Side-chain requirements of a nanobody directed at a Moraxellaceae transcriptional regulator

The starting design is a 116-residue nanobody (VHH) modelled against a transcriptional regulator from Moraxellaceae, or possibly one domain of it. It sits side-on, using its framework as well as its CDR loops. Both chains are numbered sequentially, without an antibody numbering scheme.

Target sequence: MLEDAKTILCRRLKSTRKLRKMTLEALGVAIGLDESCASTRISRYENGIHAIEPNTAERLAQVLNVPLSYFYAPDDELAELNQIFYELNPEDQEKLLLFARTLKQTHPQ

Starting design: EVQLVESGGGQVETGGSLRLSCQASGSTSSIILGAWFRQRPGKEREFVATIVVFNGVTTYGSSVKGRFTISRDNAKSTVYLQMNSLKPEDTAVYYCYAKVGGKSSWGQGTQVTVSS

The target helix bearing E25, A26, V29 and A30 lies against the binder's L33, F37, T50 and Y97. Beside it, the binder's CDR2 reaches target R20 and the stretch from R59 to N65, while framework R45 forms salt bridges with the acidic target loop residues D34 and E35.

All structures and mutational effects here are inferred from computational prediction, not measured. Each mutant is made from, and compared with, the working design, meaning the best so far. Mutations always refer to the binder.

The first mutant, V57→N, replaces a CDR2 valine that rests against target Q62 and V63. Under this mutation, interaction with the target is predicted to be strongly disfavoured. No reliable pose emerges, so new contacts cannot be described. The design as it stands may depend on this small nonpolar contact, and the valine stays.

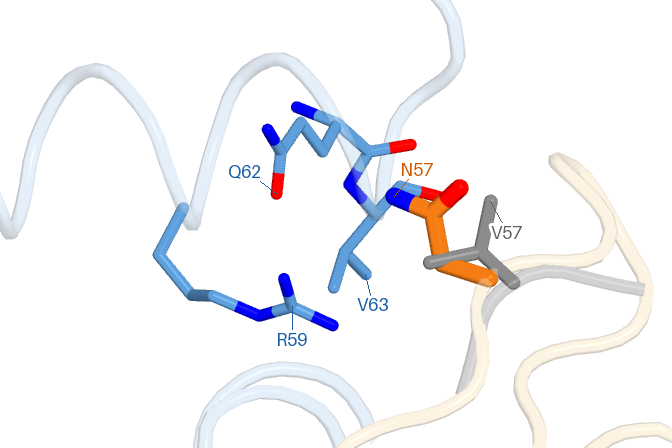
V57→N laid onto the earlier pose near target R59, Q62 and V63, with the old side chain gray, the new one orange and target residues blue, as in all close-ups. These views use one predicted model apiece and draw its polar contacts as dashes; the text counts only contacts that most of the models share.

S104→T adds a methyl group to a CDR3 serine that hydrogen-bonds to target E25. The predicted outcome is a large gain in binding, and the mutant becomes the working design. The threonine itself only grazes E25. Elsewhere, binder F37 gains contact with target E35, and binder F47 forms a backbone hydrogen bond with target D34, which loses its salt bridge to R45. The benefit may therefore be indirect, with the branched residue steadying its strand and reseating the framework.

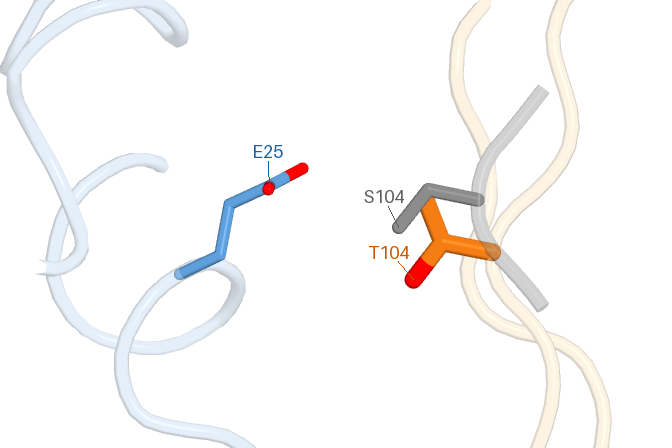
S104→T beside target E25.

L33→K alters the CDR1 leucine that covers target A26, V29 and A30. The computed verdict is greatly reduced binding, with no dependable pose. These small nonpolar target side chains offer nothing to compensate a buried charge, which probably explains why leucine suits them better.

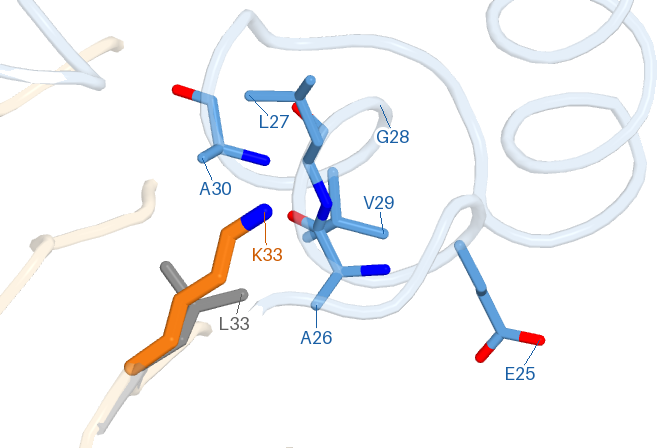
L33→K laid onto the earlier pose, with target residues E25 to A30.

I32→L/T59→S changes a CDR1 isoleucine that brushes target R20 and K21, and a CDR2 threonine that hydrogen-bonds to the target's A30 backbone and lies against its I31 and R59. Built from the working design, this is predicted to be much the weaker binder, and its placement is uncertain. Serine keeps the hydroxyl but lacks a methyl group that may aid packing, although either mutation could be responsible.

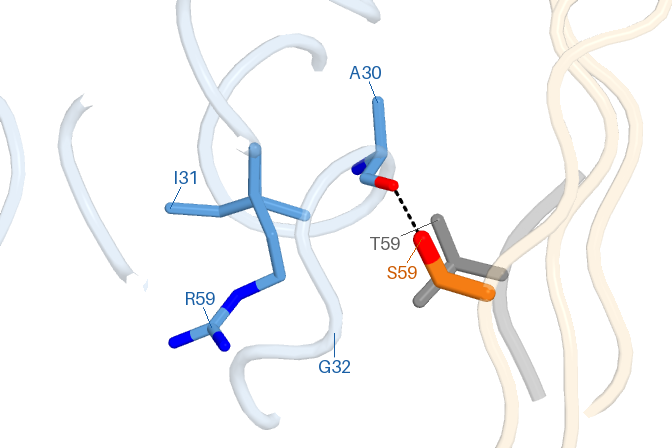
T59→S with target A30, I31, G32 and R59.

G34→T introduces a side chain at a CDR1 position with no consistent target contact. Under this mutation, interaction is predicted to be favoured, and it is carried forward. The threonine makes no consistent contact either, but binder I32 now meets target M22, F47 meets V29, and F54 meets L64. Binder T50 loses its hydrogen bond to the target's A30 backbone, and Y97 its packing against target E25. Replacing a flexible glycine plausibly firms up the surface that presents these side chains.

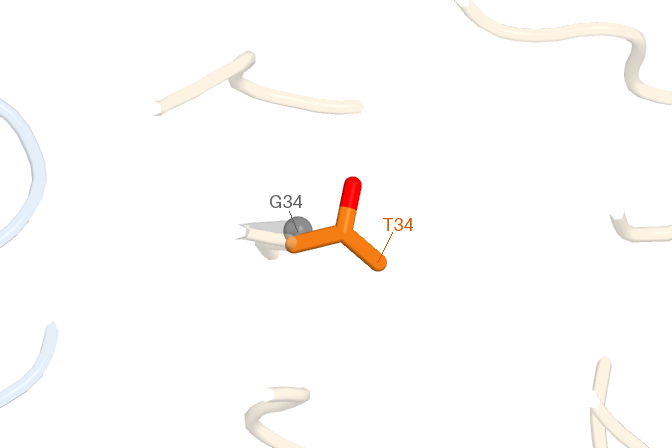
G34→T, with no target residue close enough to be drawn.

K99→Y replaces a CDR3 lysine that lies against target T23 and A26 and forms a salt bridge with E25. The modelled outcome is no real change in binding, so the lysine stays. Tyrosine preserves the packing and exchanges the salt bridge for a hydrogen bond to the target's K21 backbone. Binder I32 also gains contact with K21, while CDR2 loosens around target V63 and L64. The salt bridge thus appears replaceable.

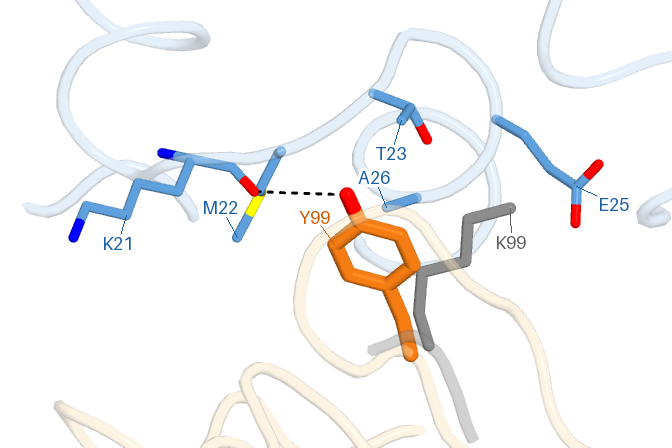
K99→Y with target K21, M22, T23, E25 and A26.

F54→N removes the CDR2 aromatic ring that nestles against target R20, L64 and N65. The verdict is a steep fall in predicted binding, and no credible pose is found. A short polar amide probably cannot replace the broad surface that the ring presents to the leucine and the arginine.

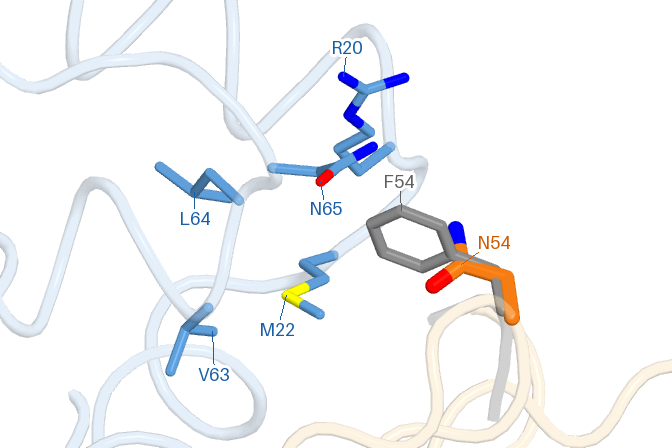
F54→N laid onto the earlier pose, with target R20, M22, V63, L64 and N65.

F54→L puts an aliphatic side chain in place of the same ring. Relative to the working design, it too is predicted to be a far weaker binder, again without a settled pose. Hydrophobicity alone seems insufficient. Together, the two substitutions suggest that this site needs the size or flat face of phenylalanine, which is retained.

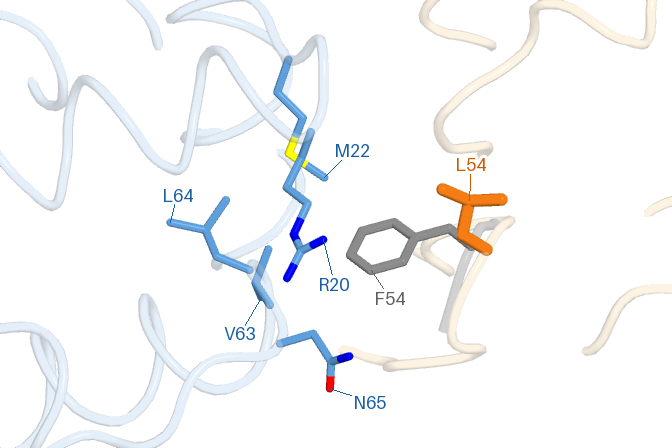
F54→L laid onto the earlier pose, with target R20, M22, V63, L64 and N65.

T58→V changes a CDR2 residue whose backbone hydrogen-bonds to target R59. Under this mutation, interaction is predicted to be essentially unaffected, and it is not adopted. The hydrogen bond persists, as one would expect when a main-chain contact is left intact and the side chain is exchanged for another of the same shape.

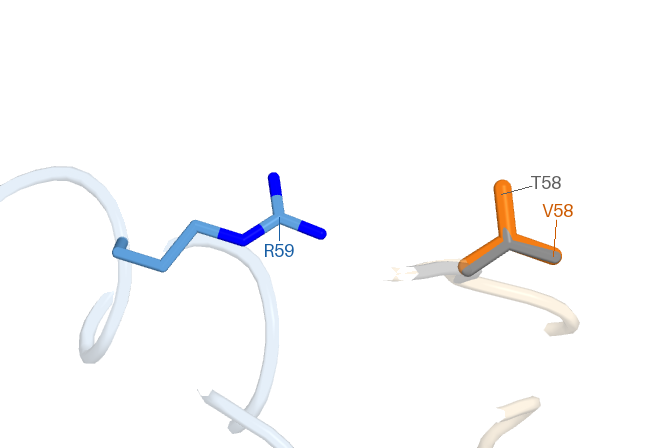
T58→V beside target R59.

Y97→F/G102→L involves two CDR3 residues. The tyrosine hydrogen-bonds to target E25 and lies on V29, whereas the glycine is only just in reach of target T23. The predicted outcome is a large loss of binding, with no trustworthy pose. Phenylalanine lacks the hydroxyl that engages E25, and leucine may strain or crowd the loop, but the two effects cannot be separated.

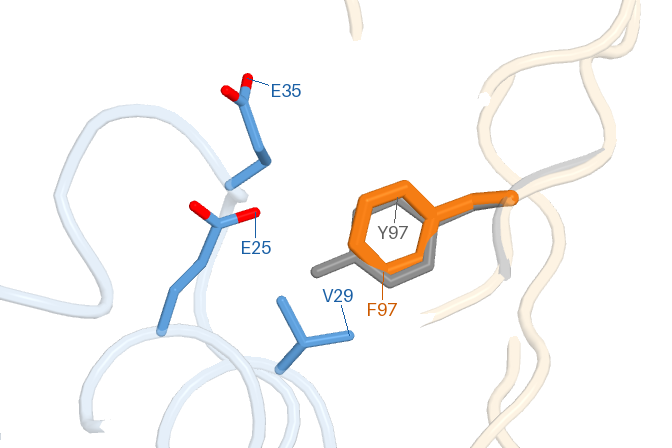
Y97→F laid onto the earlier pose, with target E25, V29 and E35.

V57→A shortens the valine that contacts target Q62 and V63. The computed verdict is sharply reduced binding. Alanine still touches Q62 but no longer reaches V63, and binder F47 loses contact with target V29. This suggests that position 57 needs enough bulk to span the gap to V63.

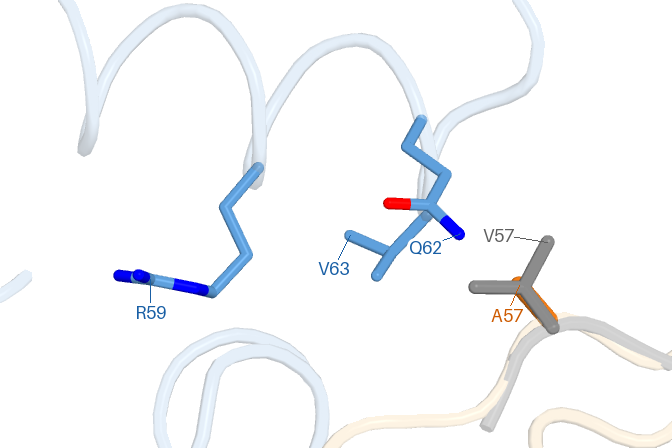
V57→A with target R59, Q62 and V63.

T58→D places an acid at the position that bonds through its backbone to target R59. This mutant is predicted to be a weaker binder than the working design. The backbone bond survives and no salt bridge to the arginine appears, so the contacts do not explain the decline. Since valine is tolerated, the strand may prefer an uncharged, β-branched residue.

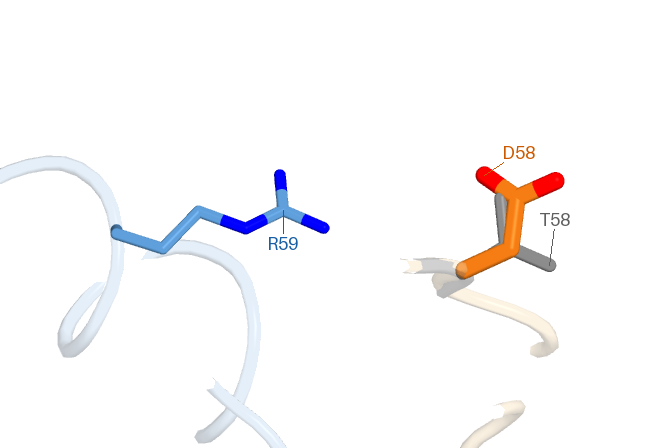
T58→D beside target R59.

K99→Q substitutes a neutral amide for the lysine that touches target T23 and A26 and pairs with E25. Under this mutation, interaction is predicted to be favoured, and the mutant becomes the working design. Glutamine keeps contact with A26, gives up the salt bridge and adds nothing new, so the contacts alone do not account for the gain. A neutral side chain may simply be easier to accommodate here.

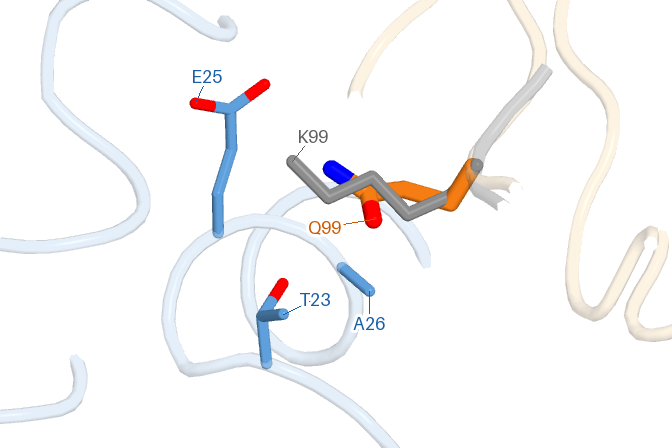
K99→Q with target T23, E25 and A26.

I32→V/G102→D trims the isoleucine that now lies against target K21 and M22, and adds an acid in place of the glycine bordering target T23. The modelled outcome is a gain in binding, and both mutations are kept. Valine retains M22, and aspartate only skims T23. Binder Q99 now packs against T23 and hydrogen-bonds to its backbone, binder Y97 regains its packing on target E25, and binder L33 draws away from target A26 and V29. CDR3 may be settling more closely, though neither mutation can be credited alone.

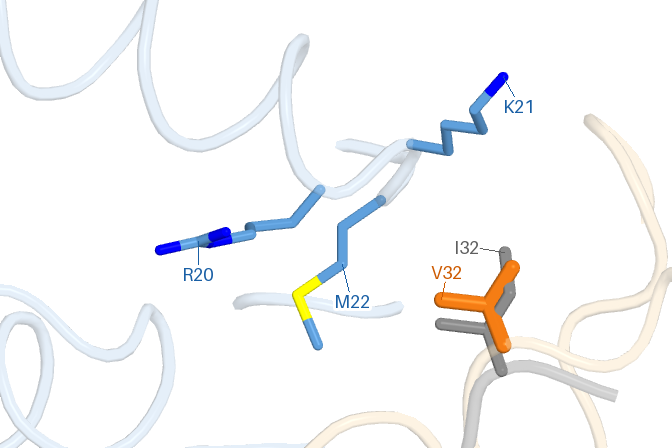
I32→V with target R20, K21 and M22.

T50→K lengthens and charges a CDR2 residue that sits against target V29 and A30. The verdict is much poorer predicted binding, and the complex has no convincing pose. As at binder position 33, a lysine is probably too long and too polar for this close-fitting, nonpolar face of the helix.

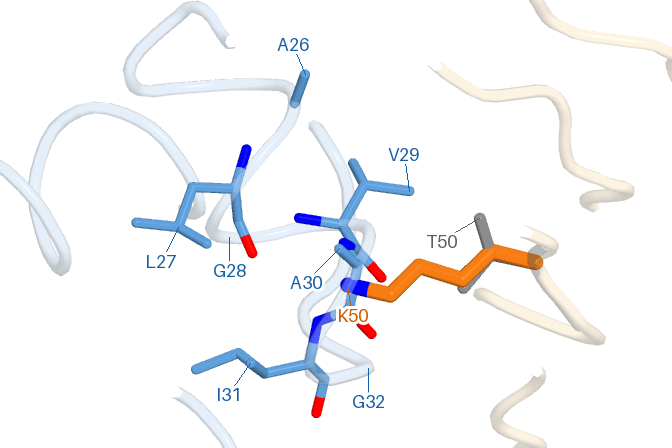
T50→K laid onto the earlier pose, with target residues A26 to G32.

Q99→R replaces a glutamine that now hydrogen-bonds to the target backbone at K21 and T23 and contacts M22, T23 and A26. Against the working design, the mutant is predicted to be by far the weaker binder. Arginine forms a salt bridge with E25 and a hydrogen bond with T23, but loses the backbone bonds. Binder L33 returns to target A26 and V29, while Y97 stops packing on E25. Charge pairing seems a poor exchange for the amide's fit, consistent with glutamine also outperforming lysine.

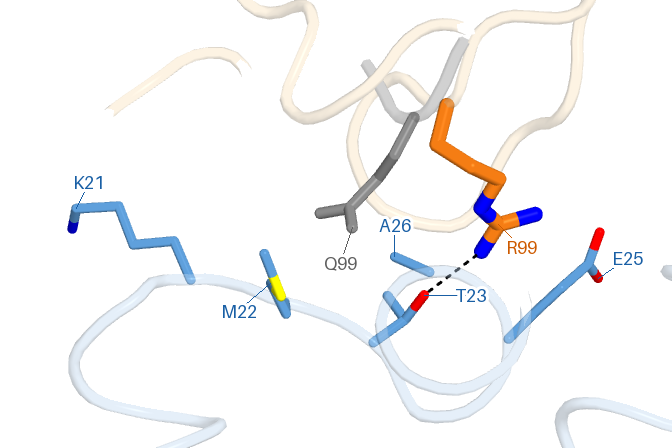
Q99→R with target K21, M22, T23, E25 and A26.

N55→I/G101→P alters a CDR2 asparagine that hydrogen-bonds to the target backbone at Q62 and V63, and a CDR3 glycine at the fringe of target K21 and T23. Under these mutations, interaction is predicted to be strongly disfavoured. Isoleucine touches V63 and N65 but cannot supply the hydrogen bonds, and proline remains peripheral. Despite some new contacts by binder L33 and Q99, F54 loses target L64, V57 loses Q62, and Y97 loses its packing on E25. The missing asparagine bonds are a plausible cause, but proline may also distort CDR3.

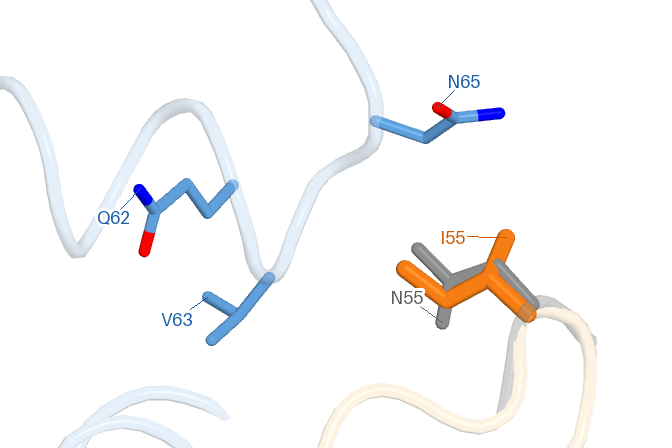
N55→I with target Q62, V63 and N65.

V57→N is now made in the current working design, where the valine still rests on target Q62 and V63. The predicted outcome is no real change in binding, and valine is retained. Asparagine keeps the V63 contact that alanine lost and hydrogen-bonds to target R59. The same mutation was very damaging in the starting design, so the intervening changes may have made the interface more tolerant.

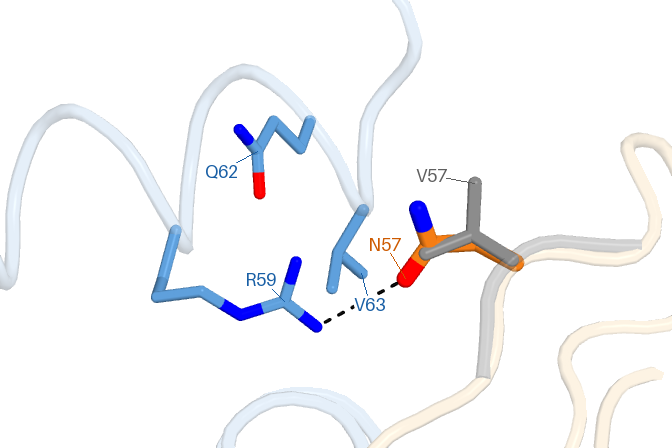
V57→N with target R59, Q62 and V63.

The best design overall carries I32→V/G34→T/K99→Q/G102→D/S104→T. Its interface is modelled with confidence, with T104 hydrogen-bonded to target E25, and it is predicted to bind far better than the starting design.

Final design: EVQLVESGGGQVETGGSLRLSCQASGSTSSIVLTAWFRQRPGKEREFVATIVVFNGVTTYGSSVKGRFTISRDNAKSTVYLQMNSLKPEDTAVYYCYAQVGDKTSWGQGTQVTVSS

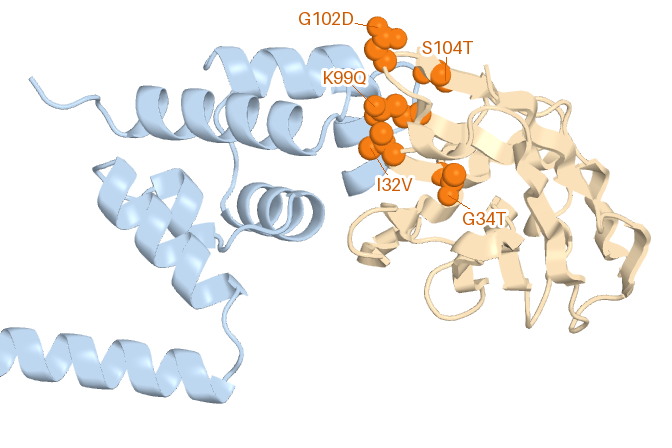
The whole final complex, with the target pale blue, the binder pale orange and side chains that differ from the start as orange spheres.

The predictions favour a binder that covers target V29 and A30 with uncharged side chains, here L33 and T50, supported by framework F37 and F47. Along the CDR2 side, they favour phenylalanine at binder position 54 against target R20, L64 and N65, and a residue at 57 large enough to reach target V63. Binder N55 and T59 hydrogen-bond to the target backbone and Y97 to target E25. All three seem worth preserving, although each was changed only alongside another residue.

Neutral glutamine is preferred at binder position 99, where it can bond to the target backbone around K21 and T23. Threonines at 34 and 104 improve predicted binding, apparently by supporting the interface indirectly, and V32 and D102 are favoured as a pair. The changes to avoid are lysine at 33 or 50, leucine or asparagine at 54, alanine at 57, aspartate at 58 and arginine at 99. On this evidence, the target rewards close packing and well-placed neutral hydrogen bonds more than additional charge pairing.